Target, cgi121 of the Schizosaccharomyces pombe EKC/KEOPS complex: MILPLFPETQVHVFVYENVSNCAAIHEQLISQNPIYDYAFLDAATILYKKQVYSAIIRALEDRRDEQMKTKTIHSEVILSLSPKTEISSAFRQFSMTKKSKNIVVVKIDSKLTEEEEFERLDKLVEGNRVEFSDEELQKLIDFKVLKKNYKLDPSTLENPLASILSSIALRGYS

Starting binder, a 120-residue nanobody (VHH): QWQLVESGGGLVQAGGSLRLSCTASGFTFDSYKMGWYRQTAGNEREWVALIARSGRIEYADSVKGRFTISRDNAKNTVYLQMNSLKPEDTAVYYCTARLYDKIGWTEDYWGQGTPVTVSS

Computed backbone of the complex, before any changes:
């Protein structure tokens, strides 16, 4: 997929449910294995496709503007999901952990088609791929986690998208 | 050979001020984005302030309004003015220099760090 503001940047997003090897993937990320150069997100924190795309756009804007805070564009996506500027809290809240069961996986700057990238990723992730869609994401979300991460007001829970997107876009500009 | 040398750290009481300096050598200073990170015991490094080549600046929420980053390209130096210091600001402060290309940064230089202790 190509984002209009970043026409030279190919992005792929995958969703896996019932992942059995998150602990093994986590160890590879800690050891900085280049084969695992993706953003691995806990699907329990992701309700909307637009949430993921807004974080990708924010990360790419910060790269363009020389304001990246983390070492890789993929770690920058994880930070960009957070309403706060602290790196450690963003990773704690949004990153896949050893105990995660469902994940969203982002590849930025891909040189591969979606099918080719999936073939590589599928060798790494032991789980079931589902569609990247609001319908599938809603099955995997933990609303208690979402409310806590974005400090959502119970009176606005019917459609929290605008509040979430504002948190992503406006972080650090207050 | 490149070098980043921090100075200005030390012990200060809460509410006080310190000015950190970081002087660069061994690379073309104007070509690098400069920044400050800090690390408390038992934790990972956190960004504090970043200044792009264009002069664009960002601050972490915890320091916004109290800290000011600036750079002097003629002196190959980046500064961090820290006002209204709190015990929570106690950390080792690291200067960084980063060279960006079209897809991210390719060079990541760090100083040795300068300790700052804020007593209450």
């Amino acid at each position: 997929m190509i984002l209009p503001l970043f026409p030279e940047t190919q992005v792929h997003v995958f969703v896996y449910e019932n992942v059995s090897n998150c602990a093994a993937i986590h160890e590879q990320l800690i050891s900085q294995n280049p084969i695992y150069d993706y953003a691995f997100l806990d699907a329990a924190t992701i309700l909307y496709k637009k949430q993921v795309y807004s974080a990708i756009i924010r990360a790419l804007e910060d790269r363009r503007d020389e304001q990246m805070k983390t070492k890789t564009i993929h770690s920058e996506v994880i930070l960009s999901l957070s309403p706060k500027t602290e790196i450690s809290s963003a990773f704690r809240q949004f990153s896949m952990t050893k105990k995660s069961k469902n994940i969203v996986v982002v590849k930025i700057d891909s040189k591969l088609t979606e099918e080719e990238e999936f073939e590589r990723l599928d060798k790494l992730v032991e789980g079931n791929r589902v569609e990247f869609s609001d319908e599938e994401l809603q099955k995997l979300i933990d609303f208690k986690v979402l409310k806590k991460n974005y400090k959502l007001d119970p009176s606005t829970l019917e459609n929290p998208l605008a509040s979430i997107l504002s948190s992503i876009a406006l972080r650090g500009y207050s | 050979q490149w070098q980043l040398v921090e100075s200005g750290g030390g012990l200060v009481q809460a509410g006080g001020s310190l000015r950190l300096s970081c002087t660069a050598s061994g690379f073309t200073f104007d070509s690098y984005k400069m920044g400050w990170y800090r690390q408390t015991a038992g934790n990972e490094r956190e960004w504090v302030a970043l200044i792009a080549r264009s002069g664009r600046i960002e601050y972490a929420d915890s320091v916004k309004g109290r800290f000011t980053i600036s750079r002097d390209n003629a002196k190959n130096t980046v500064y961090l003015q820290m006002n209204s210091l709190k015990p929570e600001d106690t950390a080792v402060y690291y200067c960084t220099a980063r060279l960006y290309d079209k897809i991210g940064w390719t060079e990541d230089y760090w100083g040795q760090g300068t300790p700052v202790t804020v007593s209450s």

The site centers on a target loop running from Glu66 to Lys71, with helical Asp62, Arg63 and Asp65 just before it. The nanobody's CDRs gather around this stretch, while its framework residues Glu46, Trp47 and Asp61 cover a second target patch, Thr85 to Ser88. Numbering is sequential along each chain and follows no antibody scheme. Every structure and every effect on binding here comes from computation, not experiment. Each variant is compared with the baseline, meaning the best design so far.

## Variant 1: W105Q

Binding to cgi121 after W105Q is predicted to deteriorate sharply. The binder's Trp105 sits in CDR3 and rests against target Met68, Thr70 and Lys71. With glutamine there, the complex cannot be modelled reliably, so there are no new contacts to compare. A flexible polar amide is plausibly a poor substitute for a ring lying against methionine. Trp105 stays.

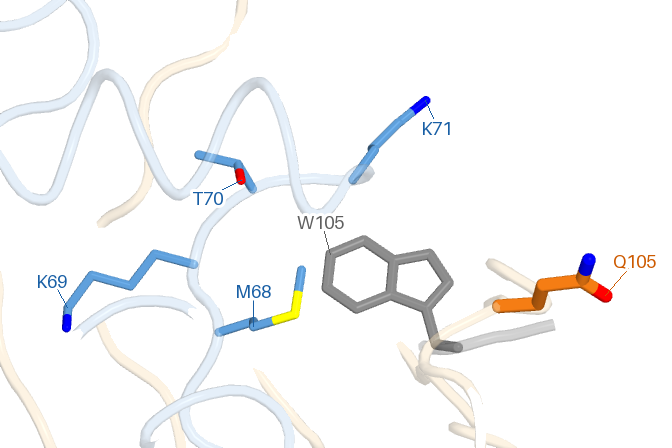
W105Q beside target Met68, Lys69, Thr70 and Lys71, with the old side chain gray, the new one orange and target residues blue. Dashes in these pictures mark polar contacts in a single prediction; the text follows the consensus of the predictions, so the two can differ.

## Variant 2: W105A

W105A, placed in the baseline, shifts predicted binding far in the unfavorable direction. Alanine leaves only a methyl group where the indole met the target loop, and again no trustworthy binding mode emerges. Being nonpolar is apparently not enough here, and the starting design remains the baseline.

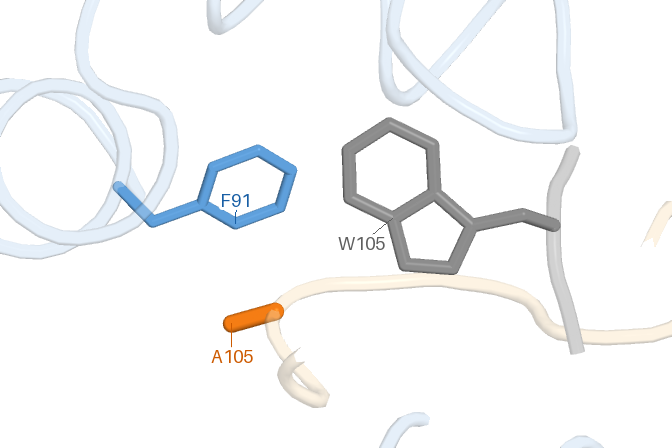
W105A with target Phe91, the baseline binder overlaid on the variant's pose.

## Variant 3: W105P

For W105P, the computed call is a large improvement over the baseline. Proline keeps the packing against target Met68, gives up Thr70 and Lys71, and touches Arg63. Elsewhere in CDR3, binder Arg98 gains a hydrogen bond to the backbone of target Thr70.

So bulk is not the requirement. Tryptophan and proline both offer Met68 a ring, which glutamine and alanine lack, and proline also restricts the backbone, perhaps holding CDR3 in a shape that suits the site. W105P is carried forward.

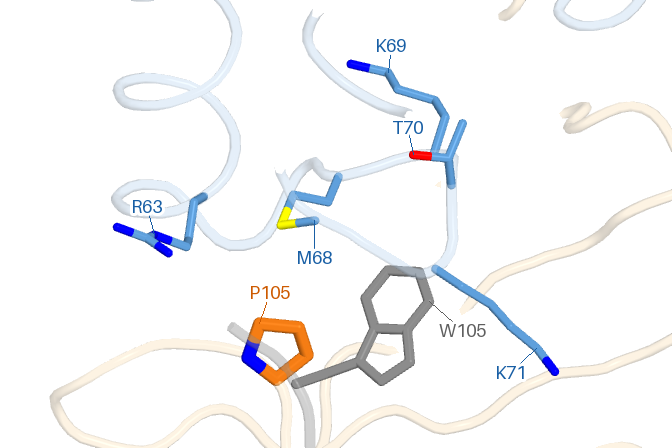
W105P with target Arg63, Met68, Lys69, Thr70 and Lys71.

## Variant 4: I57L

Predicted binding after I57L is much weaker. The binder's Ile57, in CDR2, only grazes target Gln67, yet the leucine version has no dependable placement on the target. The contacts don't explain this. One possibility is that β-branched isoleucine steadies the strand carrying binder Arg56 and Glu58, both of which engage the target. Ile57 is kept.

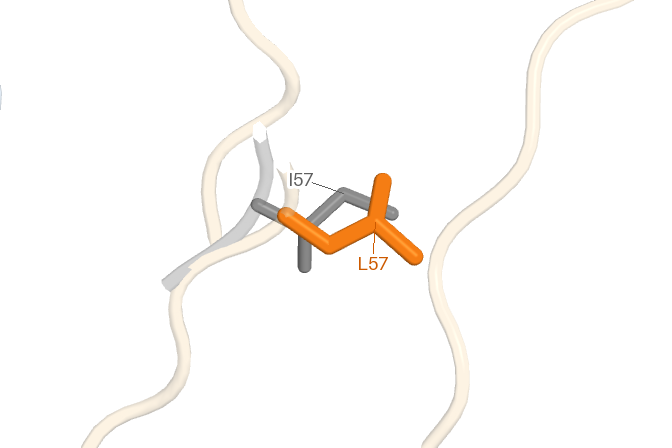
I57L, with the baseline binder overlaid on the variant's pose and no target residue near enough to draw.

## Variant 5: I103M

Putting I103M into the baseline moves modelled binding steeply downward. Ile103, in the binder's CDR3, hydrogen bonds to target Arg63 through its own backbone. Methionine could make that bond too, so the contact alone doesn't account for the variant's uncertain pose. The stiffer, branched isoleucine may help shape the loop, and it stays in place.

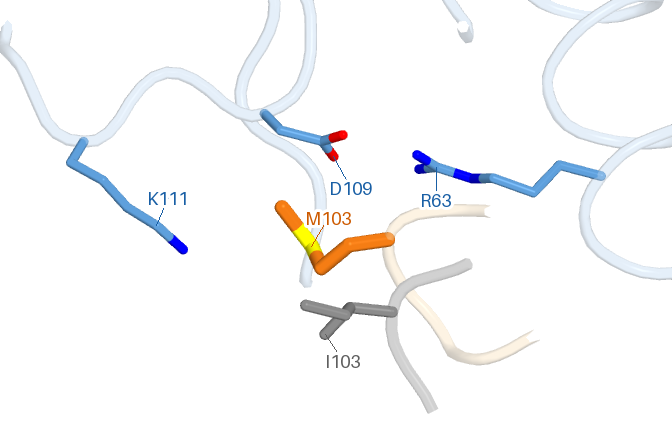
I103M with target Arg63, Asp109 and Lys111.

## Variant 6: E58Y

The prediction for E58Y is binding far weaker than the baseline's. Binder Glu58, in CDR2, has mixed surroundings: it forms a salt bridge with target Lys69 and lies against Gln67, but also sits near the negative charge of Asp62. Tyrosine removes the charge and adds a large ring, and no convincing complex results. Either the lost bridge or crowding could be responsible, and this swap cannot separate them. It is dropped.

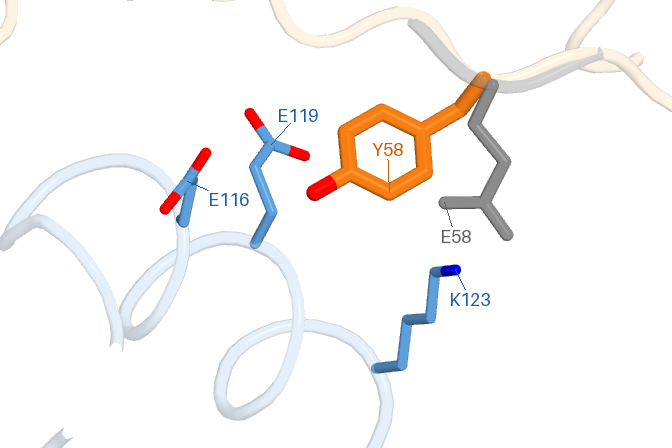
E58Y with target Glu116, Glu119 and Lys123, the baseline binder overlaid on the variant's pose.

## Variant 7: R98I

Binding after R98I is expected to remain comparable. In CDR3, binder Arg98 loses its hydrogen bond to the backbone of target Thr70, and isoleucine makes no lasting target contact. Binder Arg56 also stops leaning on target Gln67, while binder Lys33 picks up a hydrogen bond to the backbone of target Met68. The gain may offset the losses. With no clear advantage to the swap, Arg98 stays.

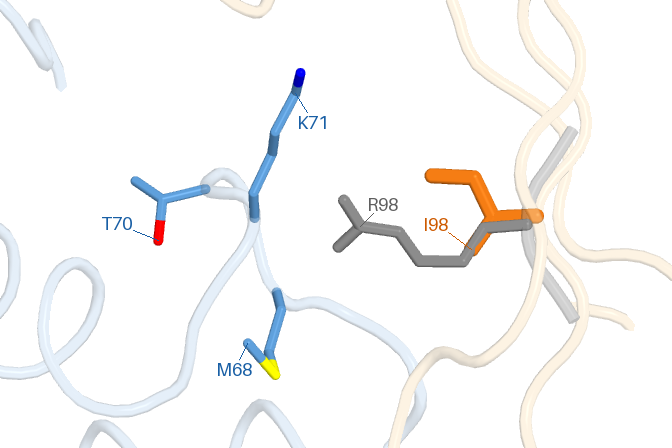
R98I with target Met68, Thr70 and Lys71.

## Variant 8: E58S

E58S, introduced into the baseline, leaves predicted binding about where it was. Serine gives up the salt bridge to target Lys69, but escapes the repulsion from Asp62 and hydrogen bonds to Gln67. The binder's framework Lys64 also settles against target Gly172 and Ser174.

The bridge therefore looks replaceable, which suggests that tyrosine's trouble has more to do with size than with lost charge. The baseline keeps Glu58.

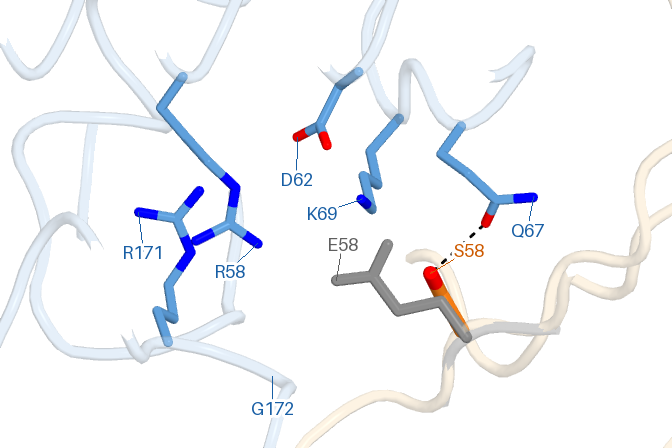
E58S with target Arg58, Asp62, Gln67, Lys69, Arg171 and Gly172.

## Variant 9: E58D

For E58D, the computed verdict is improved binding. Aspartate keeps the salt bridge to target Lys69 and now packs against that lysine in place of Gln67. Binder Lys33 gains a hydrogen bond to the backbone of target Met68, and binder Ala52 comes up against target Gln67.

Relief of repulsion is an unlikely explanation, since target Asp62 is still close and binder Arg56 now approaches the like-charged target Arg58. More plausibly, an acid shorter by one methylene lets the neighboring CDR residues sit more snugly. E58D joins W105P in the baseline.

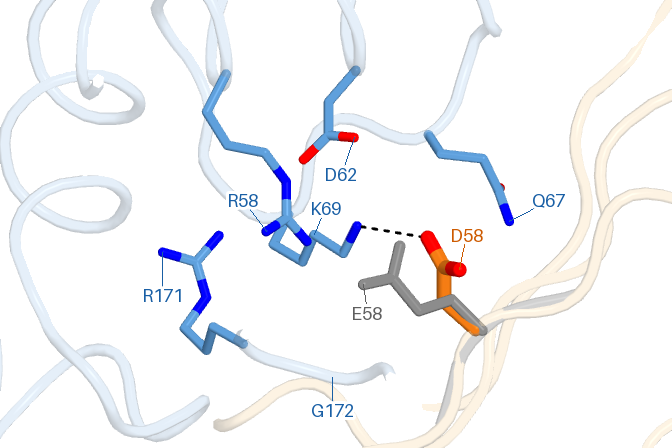
E58D with target Arg58, Asp62, Gln67, Lys69, Arg171 and Gly172.

## Variant 10: D58G

Modelled binding after D58G falls off severely. Glycine has no side chain to replace the aspartate's salt bridge and packing with target Lys69, and the binder's position becomes uncertain. Since uncharged serine is tolerated, charge is probably only part of the story. Glycine also lacks serine's hydroxyl and may loosen the strand. Asp58 is retained.

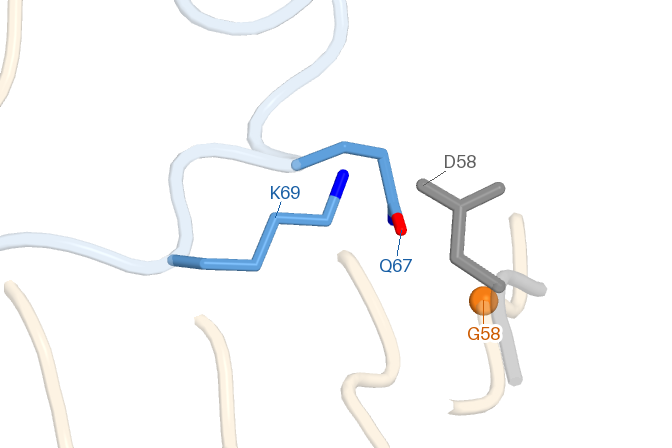
D58G with target Gln67 and Lys69.

## Variant 11: K33R

K33R, added to the baseline, shifts predicted binding favorably. This CDR1 residue hydrogen bonds to the backbone of target Met68 both before and after the swap, and the added contact is binder Asp58 resting on target Gln67. The contacts thus explain only a little. Arginine's longer reach and flat guanidinium group may serve the same backbone with better geometry. K33R is carried forward.

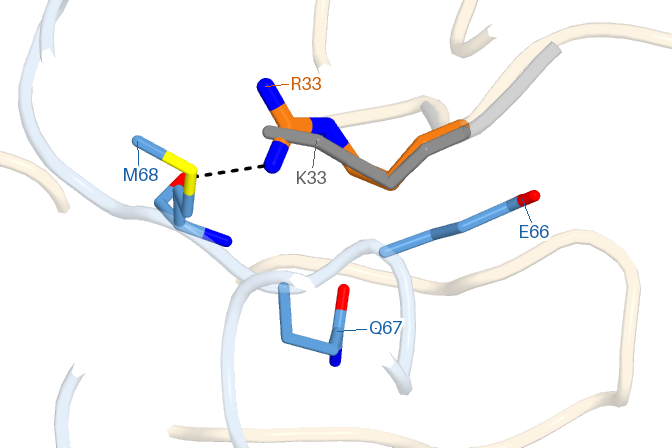
K33R with target Glu66, Gln67 and Met68.

## Variant 12: R98A

The call on R98A is a large predicted loss. In this baseline, binder Arg98 hydrogen bonds to the backbones of target Met68 and Thr70. With alanine, the nanobody adopts a different pose, in which the new residue merely brushes target Gln32.

Isoleucine is tolerated here without such bonds, so its bulk may support CDR3 in a way alanine cannot. However, the two swaps are made in different baselines, so the comparison is not clean. Arg98 stays.

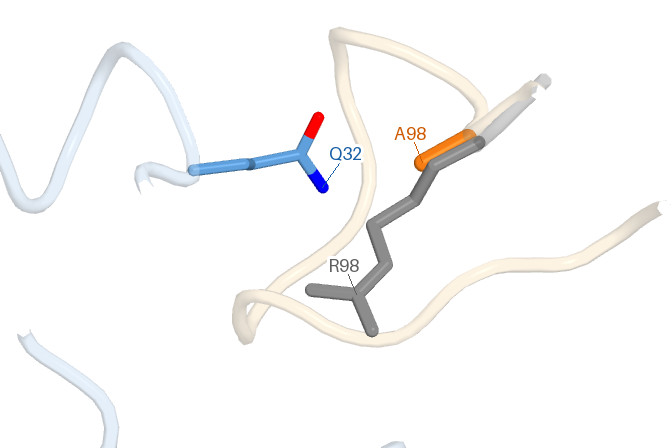
R98A with target Gln32, the baseline binder overlaid on the variant's pose.

## Variant 13: R56S

Binding after R56S is predicted to be much the same. Binder Arg56, in CDR2, looks important: it forms salt bridges with target Asp62 and Asp65 and lies along Asp65 and Gln67, though it is also near the positive Lys69. Serine keeps only the hydrogen bond from its own backbone to Gln67.

Binder Leu50 loses its hydrogen bond to target Gln67, Ala52 its packing there, and Arg98 its bond to target Met68, while binder Lys64 gains packing on target Gly172. The contacts don't explain why so much loss costs so little, although exposed salt bridges often contribute little net energy. The baseline is unchanged.

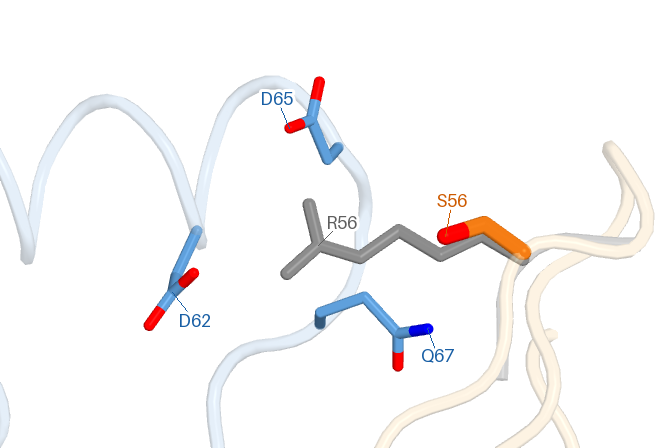
R56S with target Asp62, Asp65 and Gln67.

## Variant 14: R56L

Placed in the baseline, R56L leaves computed binding roughly level. Leucine forms no salt bridges, but still touches target Asp65 and keeps the backbone hydrogen bond to Gln67. Binder Leu50 and Ala52 lose the same Gln67 contacts as with serine. Meanwhile, binder Arg33 gains packing on target Glu66, and binder Asp58 is no longer near target Asp62.

Arginine, serine and leucine fare alike, which suggests that their shared backbone bond matters more than the side chain. Arg56 is kept.

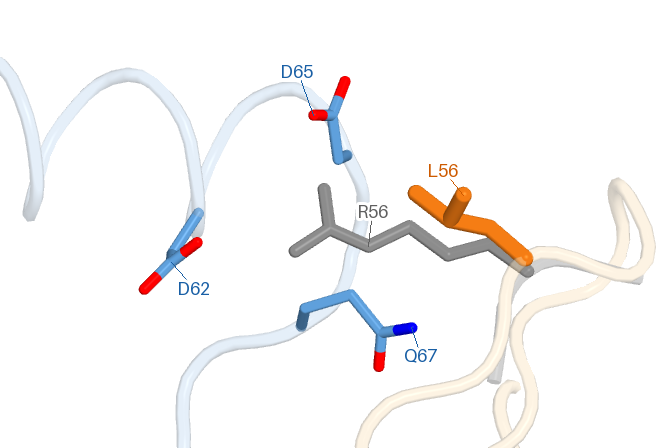
R56L with target Asp62, Asp65 and Gln67.

## The resulting design and what cgi121 favors

The best design of the series is K33R/E58D/W105P: QWQLVESGGGLVQAGGSLRLSCTASGFTFDSYRMGWYRQTAGNEREWVALIARSGRIDYADSVKGRFTISRDNAKNTVYLQMNSLKPEDTAVYYCTARLYDKIGPTEDYWGQGTPVTVSS

It is predicted to bind far better than the start, and its interface is modelled with confidence.

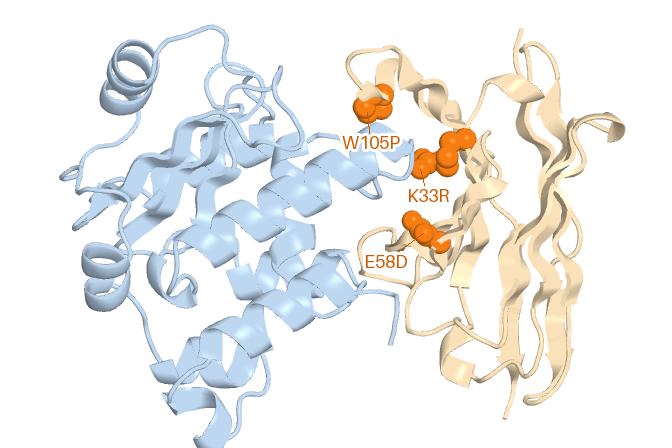
The whole final complex, with the target pale blue, the binder pale orange and the K33R/E58D/W105P side chains as orange spheres.

The predictions favor a binder that grips the exposed backbone of the target loop from Met68 to Thr70, here through binder Arg33, Tyr37, Arg98 and Tyr100. Binder Arg53 pairs with target Glu66, and framework Glu46, Trp47 and Asp61 hold the patch around target Thr85. Of these binder positions only 33 and 98 are varied, so the case for the others rests on modelled contacts alone.

Among the binder side chains tried, the predictions prefer proline at 105 against target Met68, a short acid at 58 against target Lys69, and arginine over lysine at 33. Position 56 accepts charged, small polar or aliphatic residues, while 98 seems to need a sizeable side chain. They argue against glutamine or alanine at 105, tyrosine or glycine at 58, and alanine at 98. They also favor keeping isoleucine at 57 and 103, where even conservative swaps carry a large predicted cost despite little side-chain contact with the target.